# Designing an antibody against a VRR-NUC domain-containing protein

The target is a VRR-NUC domain-containing protein: MREAVVENKLRNATKQRGGIALKFTSPGLAGVPDRLIILPGEKYAFVEVKRPGGKTRPIQKIRHQQLRNLGCKVYILDHPDNITDILNEIQAV

The starting antibody Fv, with each chain numbered sequentially: VH: EVQLVQSGAEVKKPGESLKISCKGSGYGSTLSKVGWVRQMPGKGLEWMGLIDTSESKTEYSPSFQGQVTISADKSITTAYLQWSSLKASDTAMYYCARQSLTIENVFASWGQGTLVTVSS VL: DIVMTQTPLSSPVTLGQPASISCRSSQSLLGSDGADYLSWLQQRPGQPPRLLIYEAAWRASGVPDRFSGSGAGTDFTLKISRVEAEDVGVYYCMQSVKGRYTFGGGTKVEIK

Co-folded model of the target and the binder:
């Protein structure tokens, strides 16, 4: 299963909840998560999308921890089965 | 958060079969990866094995390979630990734990435990 | 399998004083992503284990800042800066770097 398939399923599931899965980039700052998920009610989180068996790179680990230290949530999505749980956790904040 | 609710305490005799359960509740239906941990009376924690419910794969610690069966039913978000023939030495507390959705290879959610007592 | 050795076995501590727990692994816990896959768990009497520290140094959500983790490779330490009555219990280190996970033997923290 390719990463793009997982990303498309995440985008569609986010849209079904009235949200948006923005592609997230930060020129000049490596390792930011792939997606910023925003759900109704100012509920948001970052999601790093991986193909099944994919691993987080060292620069991504550093960036993820930087974001967590600021109070943000960063999820690792490596299988579509986890999409519902991730979106539920974002919504429950 | 995801809560893990385990089946109730069991009192059994040697030779009997047993299947205990660990059900995920709260935020959804996905177990992801679930591990089982044994704690014998007055002893420390022992890792028994793991099931990756997304890939239907199990891995057992050598001490538990062939001694127990770890399984899951994704349709009811439940993982299982099963013995075909209990021994008195199986008397212990058994915990399930679920892998974090945010931190790789970390088990942040733990069930309340299931006490299994095997005696004649 | 990676052997995890904890010291001390028991740590009686006066309320408000520090406690320090050591964990040594037989192999490096450094993952390919640069993180040390060492967790610290707390088990209060009669309760399930609770995650305190992940990746050697990071506190889990809701864990008080009097708990800190340090170390790398094969040598790790959990510190409690000021022990409180609710900190009584057994503490375990756990490796999850790859494959079959293992625990240290546990350290009992108690108030003297």
């Amino acid at each position: 299963m390719r990463e793009a398939v997982v990303e498309n399923k995440l985008r569609n599931a986010t849209k079904q909840r009235g949200g948006i899965a923005l592609k997230f980039t930060s020129p000049g700052l490596a390792g930011v998560p792939d997606r910023l998920i925003i759900l109704p009610g100012e509920k948001y989180a970052f999601v790093e999308v991986k193909r099944p068996g994919g691993k987080t790179r060292p620069i991504q680990k550093i960036r993820h921890q930087q974001l967590r230290n600021l109070g943000c949530k960063v999820y690792i999505l490596d299988h579509p089965d986890n999409i519902t749980d991730i979106l539920n956790e974002i919504q429950a904040v | 958060e995801v809560q893990l609710v385990q089946s109730g305490a069991e009192v059994k005799k040697p030779g009997e079969s047993l299947k205990i359960s660990c059900k995920g509740s709260g935020y959804g239906s996905t177990l992801s990866k679930v591990g089982w941990v044994r704690q014998m009376p007055g002893k420390g924690l022992e890792w028994m094995g793991l099931i990756d419910t997304s890939e239907s794969k199990t891995e057992y610690s050598p001490s538990f390979q062939g001694q127990v069966t770890i399984s899951a039913d994704k349709s009811i978000t439940t993982a299982y630990l099963q013995w075909s023939s209990l021994k008195a030495s199986d008397t212990a507390m058994y915990y399930c734990a679920r892998q974090s959705l945010t931190i790789e290879n970390v088990f942040a959610s733990w069930g309340q435990g299931t006490l299994v007592t095997v005696s004649s | 399998d990676i052997v995890m050795t904890q010291t001390p076995l028991s740590s009686p501590v006066t309320l408000g004083q520090p406690a320090s727990i050591s964990c040594r692994s037989s192999q490096s816990l450094l993952g390919s992503d640069g993180a040390d896959y060492l967790s610290w768990l707390q088990q209060r009497p009669g309760q399930p284990p609770r995650l305190l520290i992940y990746e050697a140094a990071w506190r889990a959500s809701g864990v008080p800042d009097r708990f800190s983790g340090s170390g790398a490779g094969t040598d790790f330490t959990l510190k409690i800066s000021r022990v409180e009555a609710e900190d009584v219990g057994v503490y375990y280190c756990m490796q999850s770097v790859k494959g079959r996970y293992t625990f240290g033997g546990g350290t009992k923290v108690e108030i003297k």

All structures and outcomes here are computed rather than measured, so real binding may differ.

## The light chain around target K61

Which way, if any, does light-chain D33→E move binding?

Prediction: No real change. Aspartate forms a salt bridge with target K61, while the longer glutamate rests against target K55 and K61 without one. The starting design remains the baseline, the best design so far.

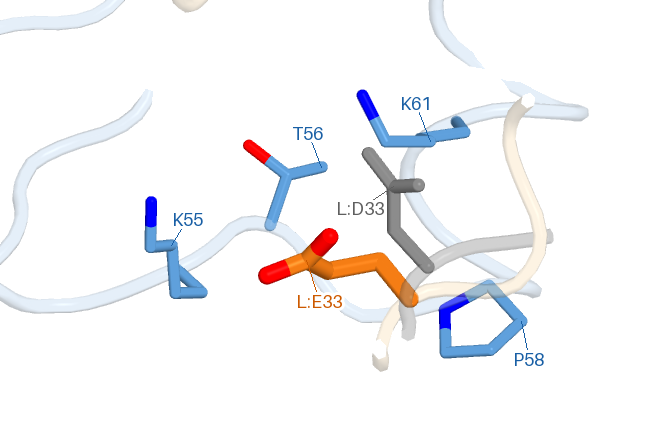
Light-chain D33→E, with the old side chain gray, the new one orange, and target K55, P58 and K61 blue. In every panel, a dashed line is a polar contact in that particular model; only those that persist from model to model count as bonds in the text.

Does light-chain A35→Y retain, exceed or fall short of the baseline's binding?

Prediction: It falls short. Alanine sits against target K61, and the mutant cannot be placed reliably on the target. There may be too little room for a ring, and alanine stays.

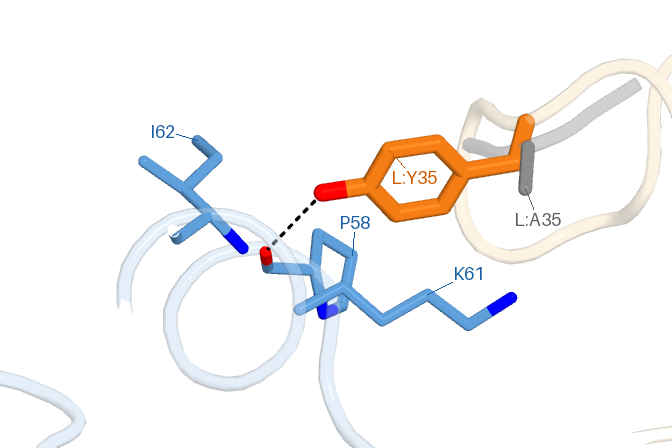
Light-chain A35→Y beside target P58, K61 and I62.

## Heavy-chain CDR-H3 and the surrounding loops

What verdict would you give heavy-chain I103→V?

Prediction: Favorable; binding goes up. Isoleucine lies against target R68, whereas the smaller valine only grazes target K61, R68 and I76. Light-chain Y37 also loses its hydrogen bond to target K61. These contacts do not explain the gain, but the mutant becomes the baseline.

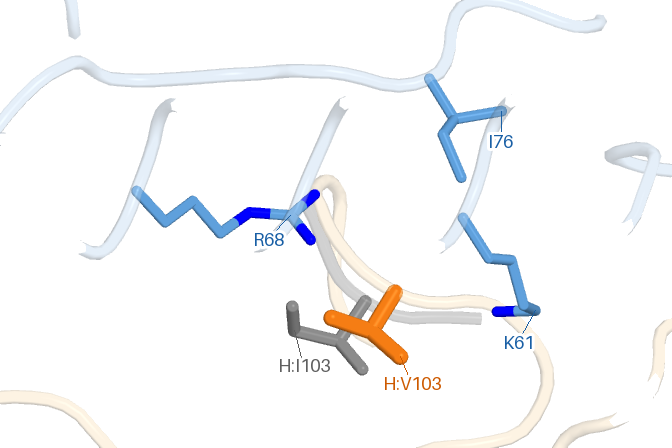
Heavy-chain I103→V among target K61, R68 and I76.

Do heavy-chain L101→K and E104→Y together reduce affinity?

Prediction: Yes, affinity seems to fall sharply. Leucine nestles among target Y75, N82, D85 and I86 and pairs its backbone with target I76, while glutamate hydrogen-bonds to target T56. The mutant has no dependable bound arrangement. Burying lysine's charge could be costly, though either replacement may be responsible. Neither is kept.

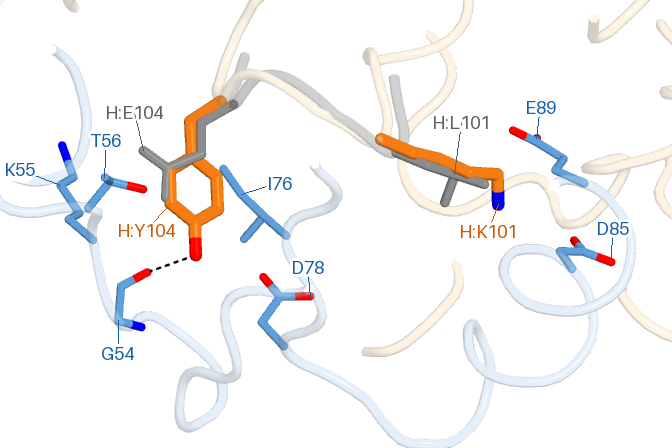
Heavy-chain L101→K and E104→Y with target T56, I76, D85 and E89.

What's the binding verdict on heavy-chain G28→R with T102→S?

Prediction: Favorable, with stronger binding. Glycine skims target D85, and arginine adds only faint contact with target T84 and N88. Serine keeps threonine's backbone hydrogen bond to target R68 and trades packing against target V74 and Y75 for a hydrogen bond to the V74 backbone. That bond may help, although its effect is not isolated. Both replacements join the baseline.

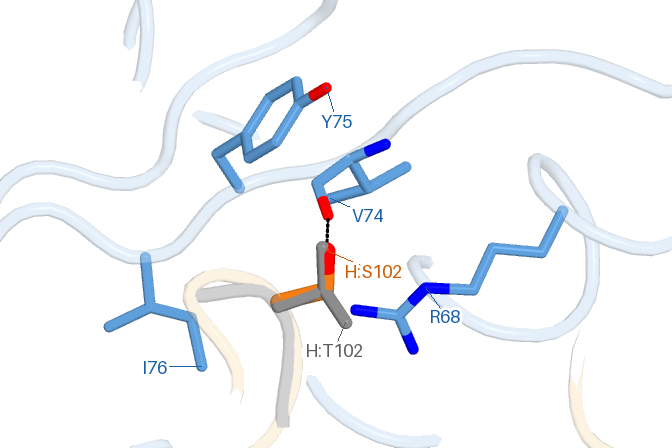
Heavy-chain T102→S beside target R68, V74 and Y75.

Can I order heavy-chain R28→G with V103→I without worrying about losing binding?

Prediction: Yes, binding should hold steady. Both positions touch the target only lightly before and after, and heavy-chain E104 gains a salt bridge to target K61. With no net benefit, the baseline stands.

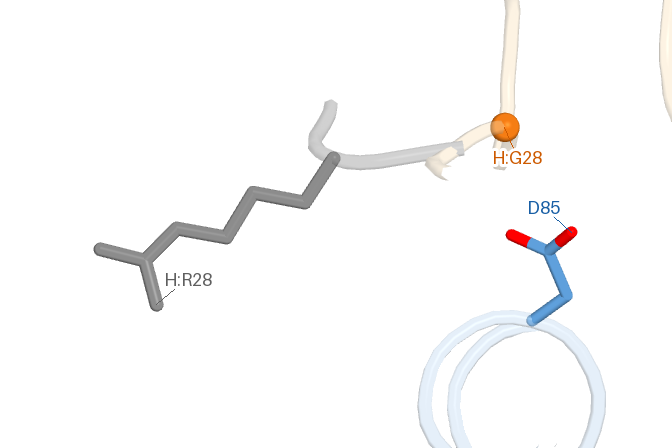
Heavy-chain R28→G, superimposed near target D85.

Which way does binding move with heavy-chain S29→G, S32→Q and R98→Y plus light-chain W58→N?

Prediction: Downward; binding deteriorates. The new glycine, glutamine and asparagine add hydrogen bonds to target D85, N82 and Q65, respectively. However, tyrosine gives up arginine's salt bridge to target D85, and heavy-chain T30 and S54 lose hydrogen bonds to target D81. Losses on this acidic helix may outweigh the gains, and the mutant is set aside.

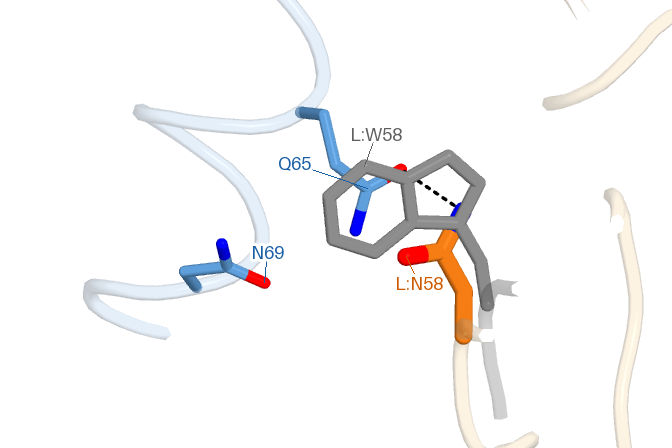
Light-chain W58→N beside target Q65 and N69.

Does the mutant with heavy-chain S29→T, V103→I and N105→R retain, exceed or fall short of the baseline's binding?

Prediction: It exceeds it. Isoleucine restores packing against target R68, position 29 still just brushes target D85, and position 105 has no lasting contact either way. Valine fared better when compared alone with isoleucine, so the packing is a doubtful explanation. All three replacements carry forward.

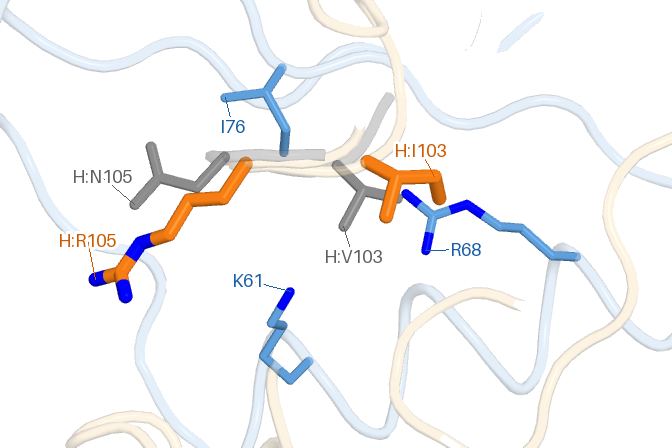
Heavy-chain V103→I and N105→R with target K61, R68 and I76.

## The charged contacts at target K61 and R68

How would you judge light-chain D33→H together with E55→Q?

Prediction: Unfavorable; binding goes far down. Both original residues form salt bridges with target K61, and without them no convincing complex emerges. The lysine probably needs negative charge nearby, which the earlier glutamate at light-chain 33 preserved. Both acids stay.

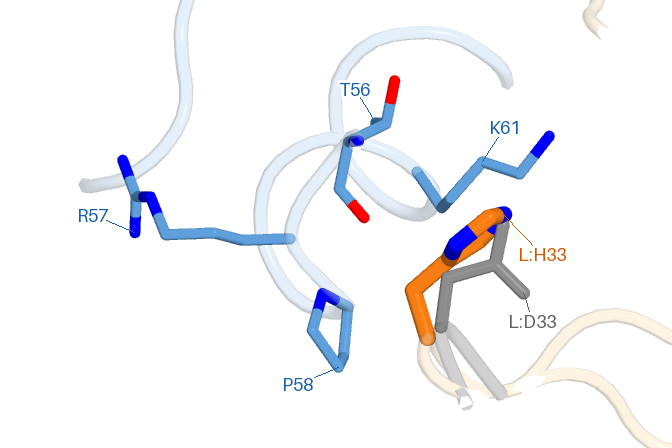
Light-chain D33→H, superimposed near target T56, R57, P58 and K61.

Do heavy-chain S102→E and E104→Y plus light-chain E55→Q reduce affinity?

Prediction: Yes, it seems to drop greatly. Heavy-chain 104 and light-chain 55 both lose salt bridges to target K61, and the antibody binds in a different orientation. There, the new glutamate pairs with target R68, and tyrosine lies against target H79, D81 and N82. These contacts apparently cannot make up for the old ones, so the baseline holds.

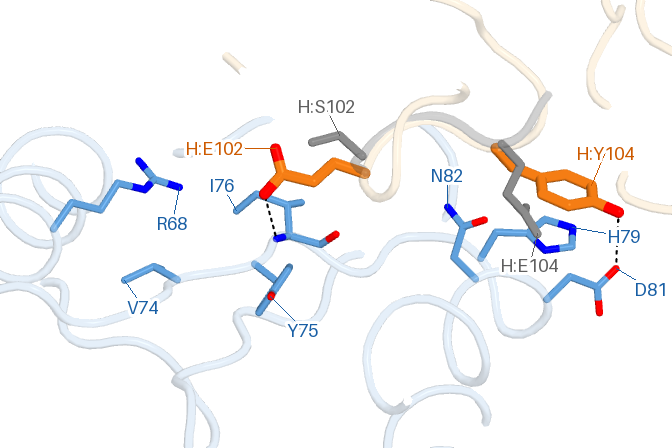
Heavy-chain S102→E and E104→Y, superimposed near target R68, Y75, H79 and D81.

## The heavy chain along the target's acidic helix

What's the verdict on heavy-chain R28→G alone?

Prediction: Indifferent, with no real change in binding. Arginine only skims target T84 and D85, and glycine still skims D85. The baseline keeps arginine, but its small role here suggests that heavy-chain T102→S mattered more when the two arrived together.

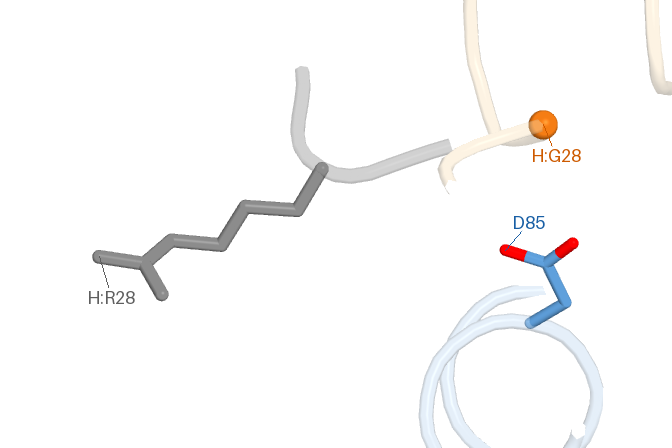
Heavy-chain R28→G, overlaid beside target D85.

Can I order heavy-chain E55→Y with L101→V and expect to keep binding?

Prediction: No, binding likely drops steeply. This glutamate has only glancing contact with target P52 and H79, whereas leucine fills the space by target Y75 and I86. The mutant cannot be positioned with confidence. Shorter valine may leave a gap, though the tyrosine could also contribute. Neither is retained.

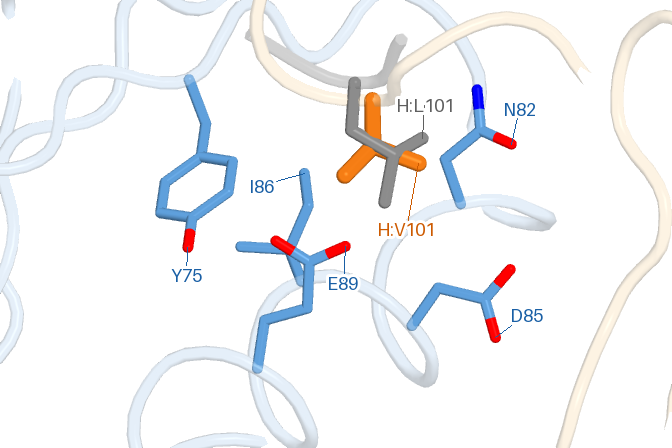
Heavy-chain L101→V among target Y75, N82, D85 and I86.

In which direction do heavy-chain T29→R, T30→K and L101→F take binding?

Prediction: Downward, by a large margin. Phenylalanine keeps leucine's contacts, and arginine's backbone bonds to target D85. But lysine loses threonine's side-chain hydrogen bonds, and heavy-chain S54, K74 and R98 lose polar links to target D81 or D85. The added bulk may disturb this network. The baseline is unchanged.

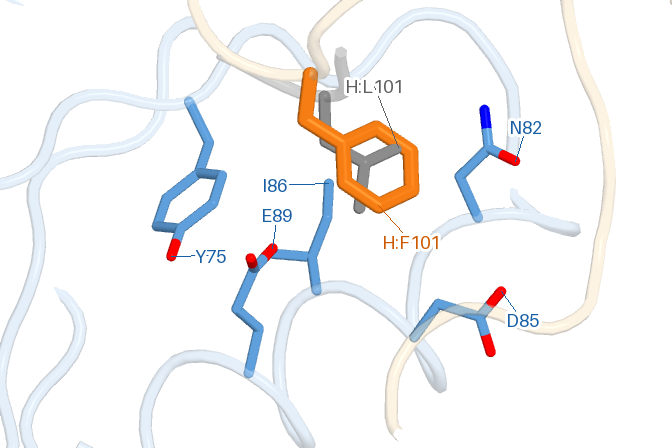
Heavy-chain L101→F among target Y75, N82, D85 and I86.

Does heavy-chain T30→G match, exceed or fall short of the baseline's binding?

Prediction: It exceeds it. Glycine gives up threonine's side-chain bonds to target D81 and D85 but keeps the backbone bond to D85. Heavy-chain Y27 now packs against target E89 and A92, and heavy-chain R28 against target D85, although heavy-chain R98 loses its salt bridge. An unfavorable approach between heavy-chain E1 and target E89 also disappears. Glycine may let the loop settle differently, and this mutant becomes the baseline.

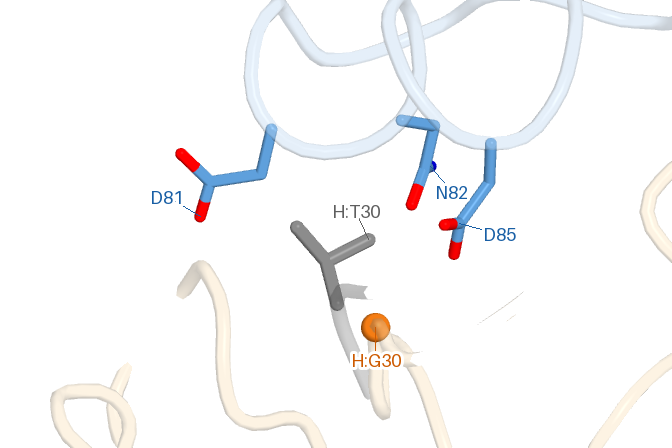
Heavy-chain T30→G beside target D81, N82 and D85.

## CDR-H1 and the light-chain loops

What verdict would you give heavy-chain G30→K with light-chain A35→Q, Y37→D and W58→N?

Prediction: Unfavorable; binding goes down. Lysine keeps the backbone bond to target D85, but heavy-chain R28 and K74 lose salt bridges to target D85 and D81. In the light chain, glutamine leans on target K61, aspartate finds no steady partner, and asparagine lacks tryptophan's contact with target N69. Any of these might matter, and none of the replacements is kept.

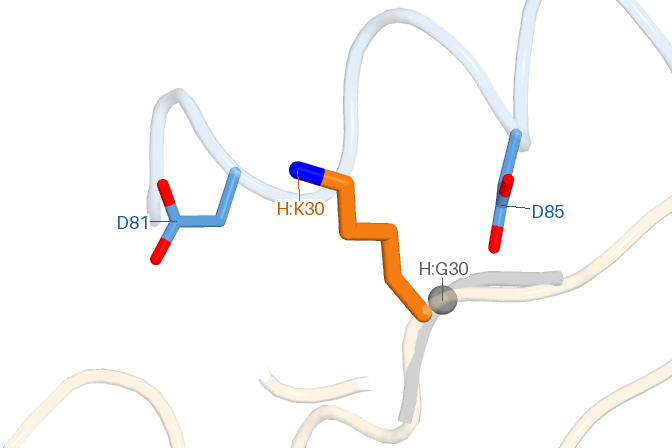
Heavy-chain G30→K beside target D81 and D85.

Does heavy-chain G30→T with light-chain G31→D reduce affinity?

Prediction: No, affinity seems steady. Threonine adds a hydrogen bond to target D85, and aspartate forms a salt bridge with target K55 where glycine had no contact. Meanwhile, target K61 loses its bridge to light-chain D33 and gains a hydrogen bond from light-chain Y37. The changes may cancel, and the baseline stays.

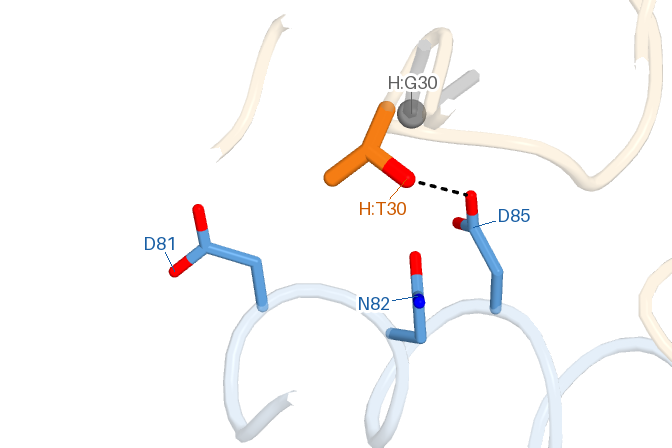
Heavy-chain G30→T beside target D81, N82 and D85.

What's the binding verdict on heavy-chain G30→R and S102→Y with light-chain S32→D and Y37→D?

Prediction: Unfavorable, with much weaker binding. In the baseline, the two heavy-chain residues hydrogen-bond to target D85, R68 and V74, while the light-chain pair only brushes the target. No reliable complex is found for the mutant. Tyrosine may crowd the target strand at V74, but four simultaneous replacements leave the cause open. All are dropped.

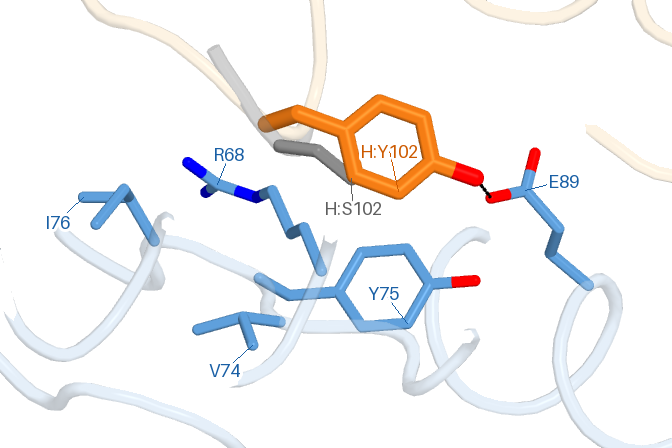
Heavy-chain S102→Y beside target R68, V74, Y75 and I76.

Can I order heavy-chain R28→G and G30→T with light-chain G31→D and K98→N without fear of losing binding?

Prediction: Yes, binding should improve. Heavy-chain 28 gives up its salt bridge to target D85, but heavy-chain R98 regains one. Threonine adds hydrogen bonds to target D81 and D85, and heavy-chain S32 bonds to target N82. Neither light-chain position has steady target contact before or after. The rebuilt network may explain the gain, though no single replacement can be credited. All four are kept.

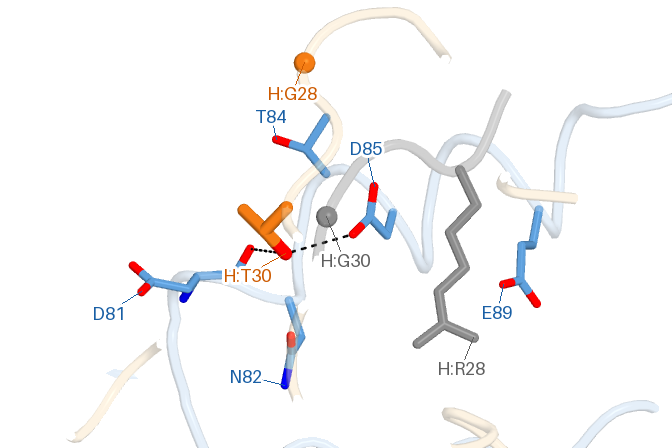
Heavy-chain G30→T and R28→G with target D81, N82, T84 and D85.

## The whole interface

This last mutant is the best overall, with far better predicted binding than the start: VH: EVQLVQSGAEVKKPGESLKISCKGSGYGTTLSKVGWVRQMPGKGLEWMGLIDTSESKTEYSPSFQGQVTISADKSITTAYLQWSSLKASDTAMYYCARQSLSIERVFASWGQGTLVTVSS VL: DIVMTQTPLSSPVTLGQPASISCRSSQSLLDSDGADYLSWLQQRPGQPPRLLIYEAAWRASGVPDRFSGSGAGTDFTLKISRVEAEDVGVYYCMQSVNGRYTFGGGTKVEIK

It differs from the start by heavy-chain S29→T, T102→S and N105→R and light-chain G31→D and K98→N.

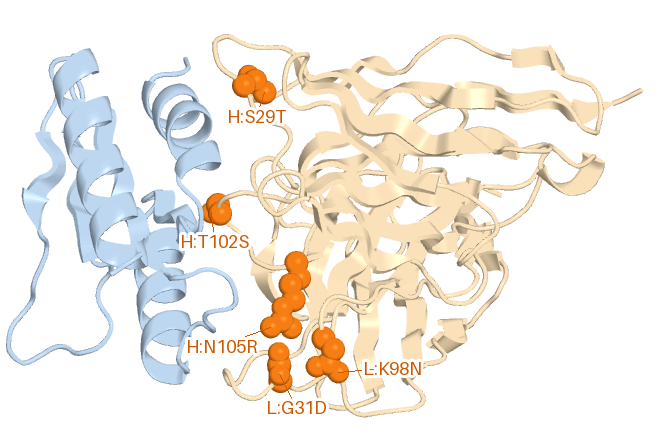
The final complex, with the target pale blue, the antibody pale orange, and side chains that differ from the start as orange spheres.

Along the target strand from V74 to I76, the predictions favor leucine at heavy-chain 101, where it combines hydrophobic packing with backbone pairing, and a small polar serine at 102. Every mutant that replaces this leucine or puts a large residue at 102 fares far worse, though each carries other replacements too. Heavy-chain 103 accepts valine or isoleucine beside target R68.

Around target K61, they favor acidic side chains at heavy-chain 104 and light-chain 33 and 55, with a small residue at light-chain 35. Nearby, light-chain W58 supplies an aromatic surface for target Q65 and N69.

On the acidic helix, they favor keeping positive heavy-chain K74 and R98 opposite target D81 and D85, with glycine or threonine at heavy-chain 30, depending on its neighbors. Overall, the predictions argue against long basic residues at heavy-chain 30, added bulk against the target strand, and stripping negative charge from around target K61.